The target is a DUF3883 domain-containing protein from Limosilactobacillus reuteri, possibly represented here by a single domain. The site spans a helix carrying N73, L76, Y77 and E80, loops that include V31, G38, L39, F41 and E81, and strand residues around E52 and H54.

Target sequence: MTGLQGEHFVMKYERNQLKGYKKLQHKIEQVSVTKGDGLGFDVLSFNTDGSEKHIEVKTTTDKKNTPFHISQNELLYSKEESSSYWLYRVYDLNGDPKIKKYHGNLENYFSFTPTSYISSEKETR

Starting nanobody: QVQLVESGGGSVQAGGSLRLSCAASGYLSDLALVAWFRQAPGKGDERVAVIFIRSGITNYADSVKGRFTISQDNAKNTVYLQMNSLKPEDTALYYCASVGRGGRPGGGVNWGQGTQVTVSS

Here is the predicted structure of the unmutated complex.
């Protein structure tokens, strides 16, 4: 699956970024290995000072500006835990994969368009 | 490292209620969030509910909205899942997870072992 391939690419990238920090490197974890991304992010990693990175991965085989889907929970998480939250856009997945990184509240970087609605019958008088 | 212990599972008839507990070994104030998950037979894991500890903001899976309520008791360092109007489809192993507050070294992600809930028709 494209999403799992993107997460594996990010796991390798983060392990490389922590070369020389073996204690932190060994703590990197793919927290979305079960179905769904239930905690609001996919990869737990670290800055070199030991502070946590909570990384959400959004993957495409296309270019970096390709729109992506985000849940209300993921957006809320980016606002509540902005100091730790990262979005990694993995793009050109089947060619030369690259990462564009965004730190903190996603409302600072993107415009959002609702794509689904919950319907309820109107009250009748 | 925070340890999580679930309790309160059991068997109940459809339409019944249960209250699950997720007891943390440390302070809830050191956590960013606590979430409840369930794993039904032959299905993948589903996040049922989440609470952001500092703000108290909650979110629910569509399948449980209006029936389940997540809450916190900071004095007891425990997060609860109140489950009302239970259906046979709610039968699962229920477990909690926590995320340490951001920016603190070693907080991490912690997983509980789970408590079984069985709902009979």
């Amino acid at each position: 699956m494209t999403g799992l391939q993107g997460e594996h690419f990010v796991m390798k990238y983060e392990r490389n970024q922590l070369k020389g920090y073996k204690k932190l490197q060994h703590k990197i974890e793919q927290v979305s290995v079960t179905k769904g991304d239930g905690l609001g992010f996919d990869v737990l990693s670290f800055n070199t000072d030991g502070s946590e990175k909570h990384i959400e991965v959004k993957t495409t085989t296309d270019k970096k500006n390709t729109p992506f889907h985000i849940s209300q929970n993921e957006l809320l998480y980016s606002k509540e835990e902005s100091s730790s939250y990262w979005l990694y856009r993995v793009y050109d997945l089947n060619g030369d994969p690259k990462i564009k990184k965004y730190h903190g509240n996603l409302e600072n970087y993107f415009s959002f368009t609702p794509t689904s609605y919950i319907s309820s019958e109107k009250e009748t008088r | 490292q925070v340890q999580l212990v679930e309790s309160g599972g059991g068997s109940v008839q459809a339409g019944g209620s249960l209250r699950l507990s997720c007891a943390a070994s440390g302070y809830l104030s050191d956590l960013a969030l606590v979430a409840w998950f369930r794993q039904a037979p032959g299905k993948g894991d589903e996040r049922v509910a989440v609470i952001f500890i500092r703000s108290g903001i909650t979110n629910y899976a569509d399948s449980v909205k209006g029936r389940f309520t997540i809450s916190q008791d900071n004095a007891k360092n425990t997060v609860y899942l109140q489950m009302n109007s239970l259906k046979p489809e709610d039968t699962a192993l229920y477990y909690c997870a926590s995320v340490g507050r951001g920016g603190r070294p070693g907080g991490g992600v912690n997983w509980g072992q789970g408590t079984q809930v069985t709902v009979s028709s």

Numbering is sequential along each chain and follows no antibody scheme. All structures and binding outcomes were computed, and none was measured. Each mutant was built on the best design so far, called the reference, and compared with it. Edits always refer to the binder.

The first mutant was G102E/G108A, both in CDR3. G102 had grazed the target's E81 and S84, while the backbone of G108 hydrogen-bonded to target E52. Predicted affinity fell, and the binder could not be placed reliably. A glutamate may be unwelcome beside this acidic surface, or alanine may have restricted a backbone that needed glycine's freedom.

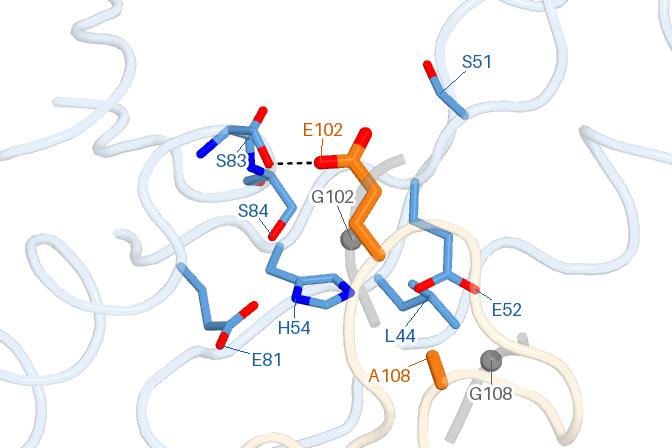
G102E/G108A near target E52, E81 and S84, with old side chains gray, new ones orange and target residues blue. In every panel, a dashed line is a polar contact in that particular model; the description keeps to bonds found in a majority of the models.

A35V/F52N changed a CDR1 residue that lightly touched target L39 and a CDR2 ring that packed on the helix at L76 and Y77. The predicted effect was negative, with no dependable pose. A small, polar asparagine would cover that hydrophobic patch poorly, though the valine could also have contributed.

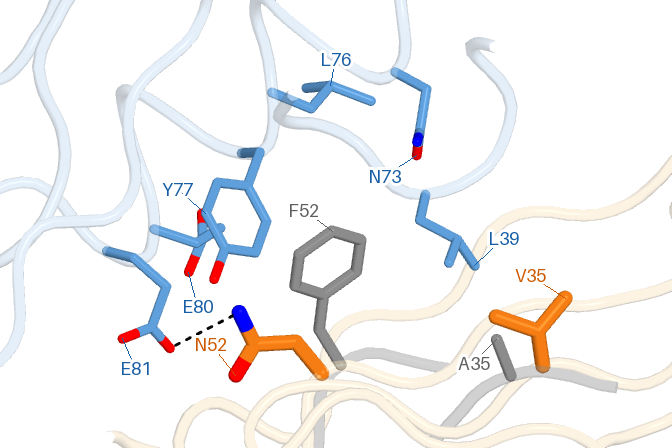
F52N/A35V with target L39, L76 and Y77.

Next came F52Y/G102R/R104S. Binder F52 lay against the helix, G102 skimmed target E81 and S84, and R104 had no lasting partner. Predicted affinity dropped and the pose became uncertain. Tyrosine keeps the ring but adds a hydroxyl that might be awkward to bury; the CDR3 edits could equally have been responsible.

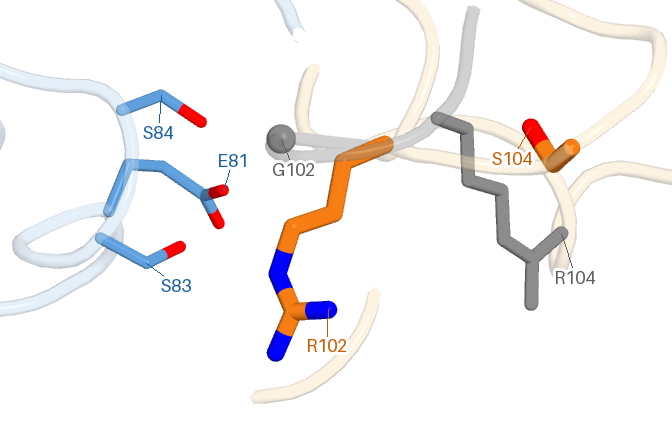
G102R/R104S, overlaid on the reference pose, beside target E81, S83 and S84.

In A32D/F52L/G100P, the helix contact changed along with A32, which rested on target E81, and G100, which brushed target E52 and H54. The predicted effect was negative, and no convincing complex emerged. Each edit had a plausible cost: aspartate facing a glutamate, leucine lacking a flat ring, and proline constraining CDR3.

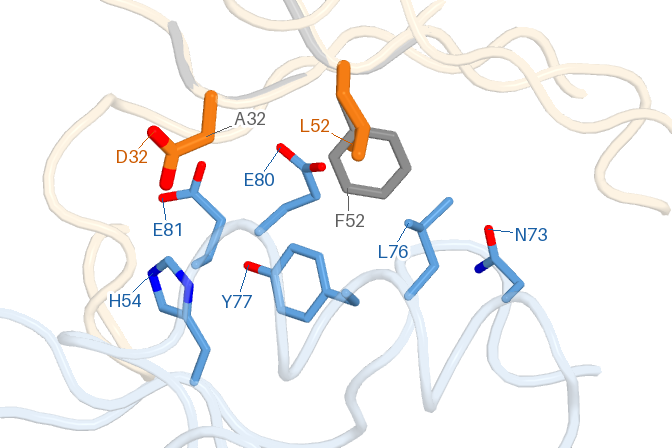
F52L/A32D, overlaid on the reference pose, with target L76, Y77 and E81.

L33W/F52L/G102L altered the CDR1 leucine that bridged target L39 and Y77, together with the ring on the helix and the glycine near target E81. Predicted affinity declined, leaving the new contacts undefined. All the replacements were hydrophobic, which suggested that shape mattered too; tryptophan may have been too large for the space at binder position 33.

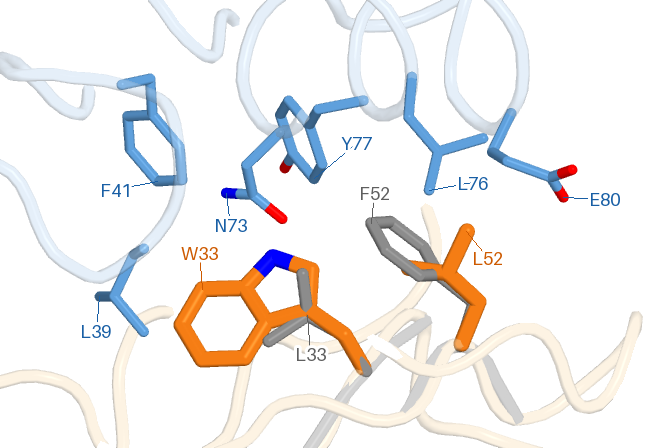
L33W/F52L, overlaid on the reference pose, among target L39, F41, L76 and Y77.

F52V/G108H replaced both the side chain covering target L76 and Y77 and the glycine bonded to target E52. Here the predicted effect was negative, and the model found no secure placement. Valine probably reached less of the helix, while histidine may have crowded a close backbone approach.

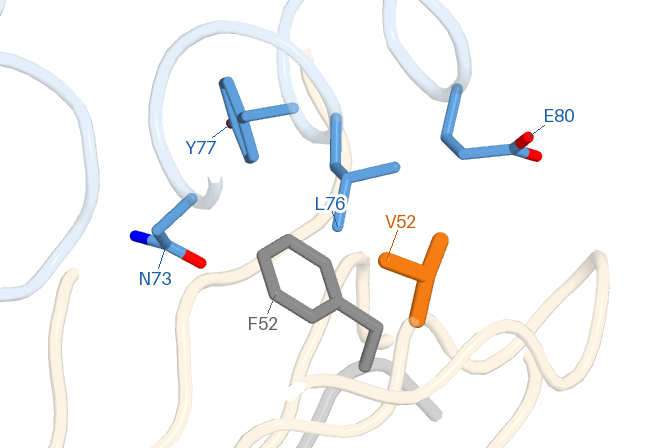
F52V facing target N73, L76, Y77 and E80.

F52M/S55G/G108S revisited those positions and added S55 in CDR2, which sat just within reach of target E80. Predicted affinity went down, without a trustworthy pose. Flexible methionine may be a poor substitute for a rigid ring, but the loss of a hydroxyl near target E80 and of the CDR3 glycine confounded that reading.

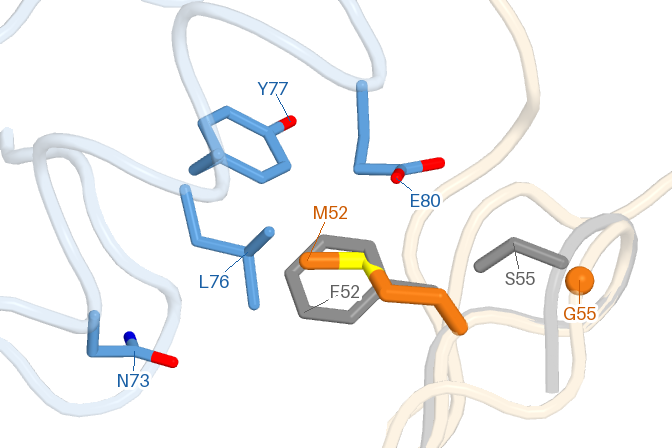
F52M/S55G, overlaid on the reference pose, near target L76, Y77 and E80.

G103N/V109W was confined to CDR3, where G103 made no persistent contact and V109 nestled against target V31 and L39. The predicted effect was negative, and the binding arrangement was unresolved. Excess bulk at the valine's position seemed the likelier cause, although the asparagine could have reshaped the loop.

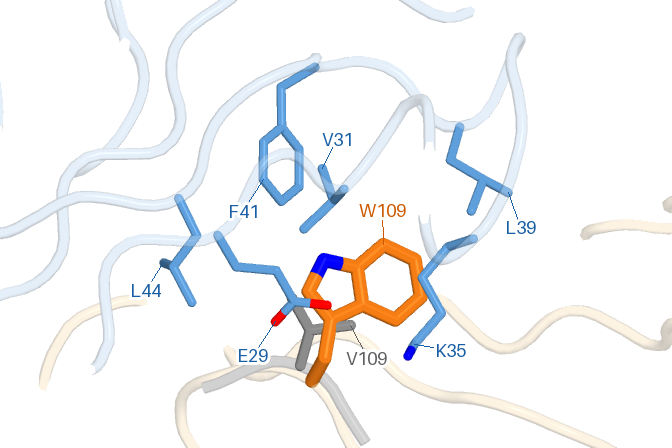
V109W among target V31, L39, F41 and L44.

L33R/F52L changed the binder residues flanking target Y77, with L33 also touching target L39 and F52 also touching target L76. Predicted affinity fell, and no reliable interface was modelled. Putting a charge into a hydrophobic contact while removing the neighboring ring probably undermined the packing.

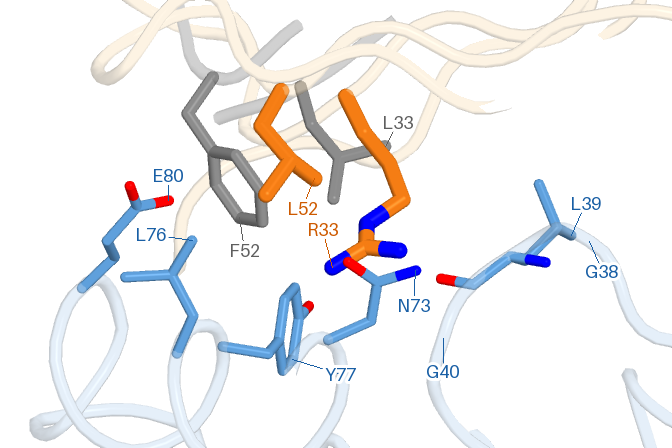
L33R/F52L with target L39, L76 and Y77.

F52G/P105V removed the helix-facing side chain altogether and replaced a CDR3 proline that had no regular target contact. The predicted effect was negative, with the pose in doubt. Glycine would leave target L76 and Y77 uncovered, the simplest explanation, though the proline may have helped shape its loop.

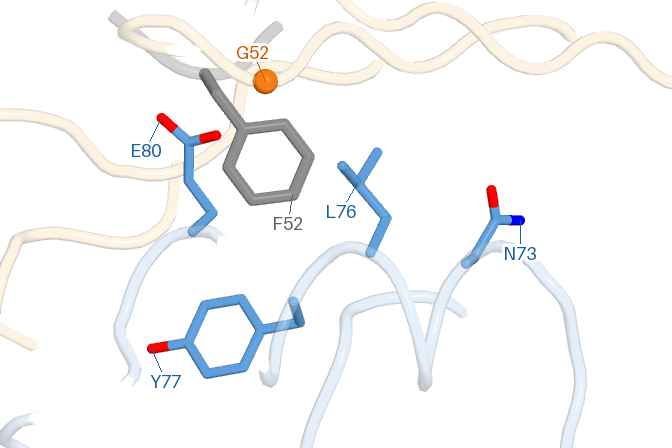
F52G opposite target L76 and Y77.

L33R/F52L/G106N repeated the pair around target Y77 and added an edit at a CDR3 glycine with no stable partner. Predicted affinity was lower than for the reference, and the placement remained uncertain. The asparagine evidently did not rescue the pair. The starting design was still the reference.

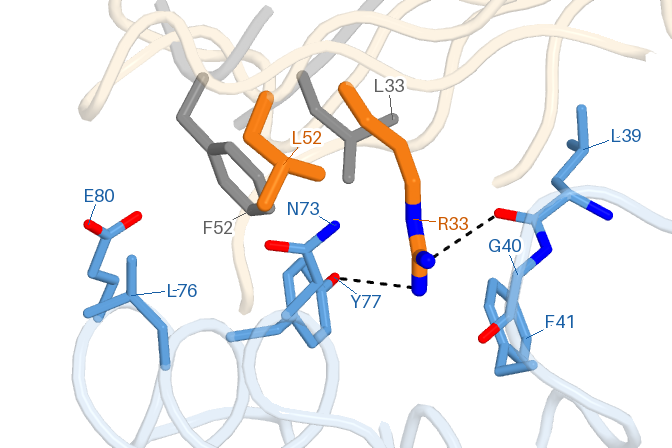
L33R/F52L near target L39, F41, L76 and Y77.

L31F/V50T/I57A combined edits in CDR1 and CDR2. Binder L31 had no consistent contact, binder V50 just reached target N73, and I57 packed on target L76. Predicted affinity rose sharply, and this mutant became the reference. Yet F31 still had no steady partner, T50 only brushed target N73, and A57 gave up the L76 packing for a faint touch on target E80. These contacts did not explain the gain. Less crowding beside the helix or better-settled loops were possibilities, but no edit could be credited alone.

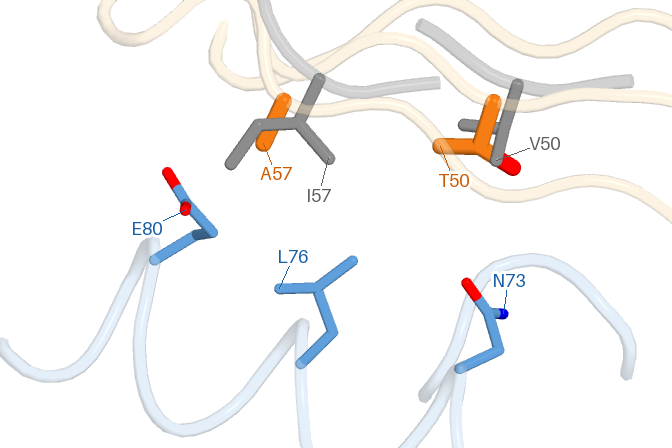
I57A/V50T beside target N73, L76 and E80.

L33I/G102D followed. In the new reference, binder L33 packed only on target Y77, and G102 grazed target E52. The predicted effect was positive, and both edits were carried forward. I33 reached target L39 as well as Y77, perhaps because its branched shape fitted better between them. D102 packed on target S51 and hydrogen-bonded to the backbone of target E52, although it also brought its negative charge close to that glutamate. Either position could have supplied the gain.

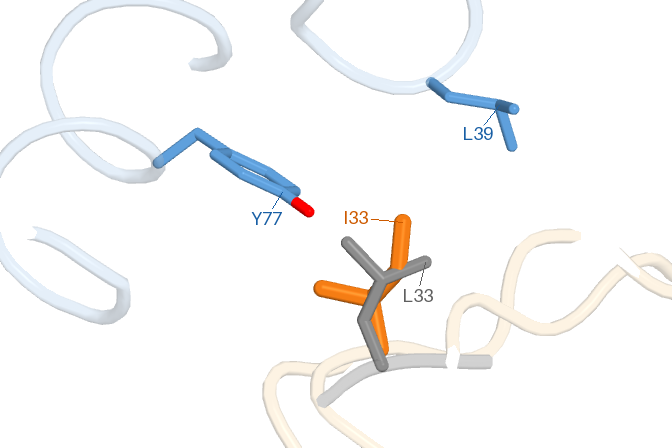
L33I with target L39 and Y77.

G100L/G108D/V109T changed the CDR3 glycine skimming target E52 and H54, the glycine bonded to target E52, and the valine on target V31 and L39. Predicted affinity fell steeply, and no credible pose remained. The aspartate may have been repelled by target E52, threonine would put a hydroxyl on a hydrophobic patch, and leucine might not fit where glycine had. Every replacement of G108 had now accompanied a predicted loss, whatever its charge, consistent with a need for glycine itself.

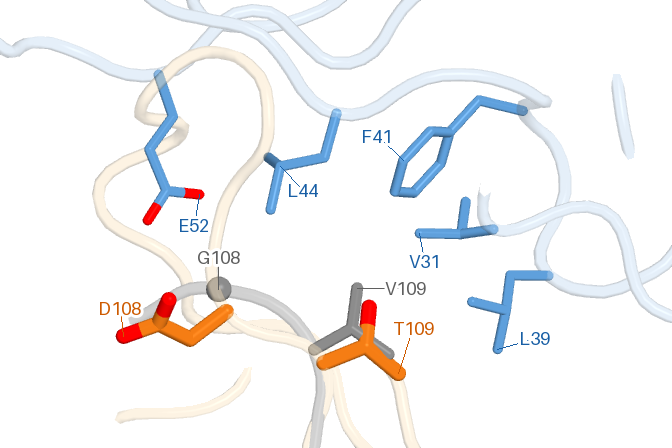
V109T/G108D, overlaid on the reference pose, with target V31, L39 and E52.

I53T/D102G/G103R reverted the aspartate that contacted target S51 and E52, and changed I53 in CDR2 and G103 in CDR3, neither of which had a steady partner. Predicted affinity rose, making this the reference. G102 formed a backbone-to-backbone hydrogen bond with target E52. R103 lay along target D49, G50 and S51 and hydrogen-bonded to the D49 backbone, while T53 made no lasting contact. Elsewhere, binder V99 gained packing on target H54 and R101 on target E81, while binder D45 lost its contact with target V33. Trading a negative charge for a positive one probably suited this acidic region, and the glycine kept the loop attached to the strand without charge repulsion.

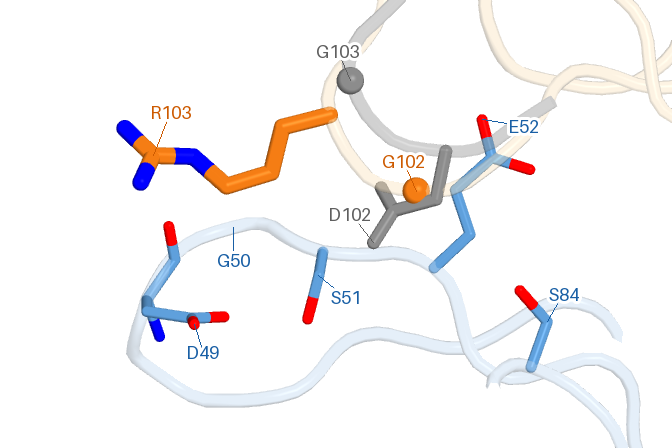
D102G/G103R along target D49, G50, S51 and E52.

I33W/G102D replaced the isoleucine between target L39 and Y77 and the glycine paired with the target E52 backbone. The predicted effect was strongly negative, and the complex could no longer be modelled with confidence. Tryptophan was the stronger suspect, since it had appeared in an earlier unfavorable mutant, whereas D102 had been part of a favorable one. Still, the aspartate might have behaved differently next to R103.

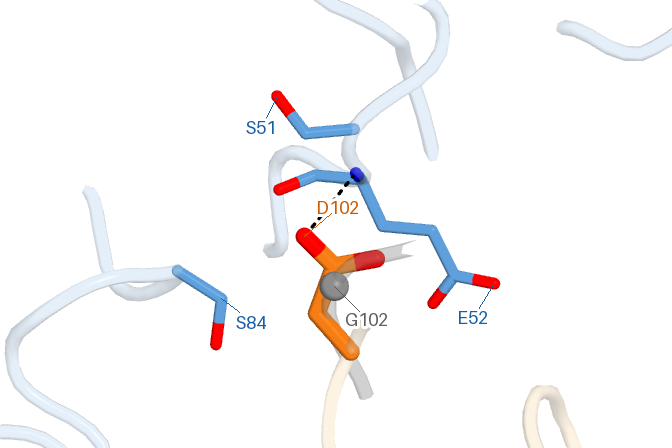
G102D beside target S51, E52 and S84.

The best design overall was therefore the one produced by I53T/D102G/G103R. Relative to the start it carried L31F/L33I/V50T/I53T/I57A/G103R, and it had a confidently modelled interface and much higher predicted affinity.

Final nanobody: QVQLVESGGGSVQAGGSLRLSCAASGYLSDFAIVAWFRQAPGKGDERVATIFTRSGATNYADSVKGRFTISQDNAKNTVYLQMNSLKPEDTALYYCASVGRGRRPGGGVNWGQGTQVTVSS

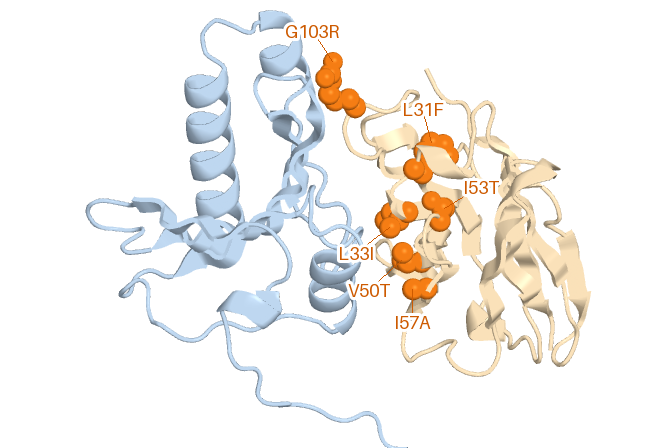
The whole final complex, with the target pale blue, the binder pale orange and side chains that differ from the start as orange spheres.

The predictions favored a binder that surrounded target L39 with hydrophobic side chains: I33, V99 and V109 from the CDRs, and F37 and W111 from the framework. Binder positions 33 and 109 seemed to need medium-sized aliphatic residues. On the target helix, binder F52 covered L76, Y77 and E80, and every mutant that replaced it lost predicted affinity. It was flanked by binder S55 hydrogen-bonding to target E80 and N59 packing on target N73, while alanine sufficed at binder position 57. Binder R47 added a salt bridge to target D37.

Along the acidic strand, the predictions favored binder glycines at 102 and 108, whose backbones bonded to target E52, with R103 reaching toward target D49. They argued against losing binder F52, putting tryptophan or arginine at 33, making 109 bulky or polar, or adding side chains at 100 and 108. Acidic residues near the target's glutamates called for caution, although D102 was tolerated once. Because every mutant combined edits, these preferences remained inferences about individual positions.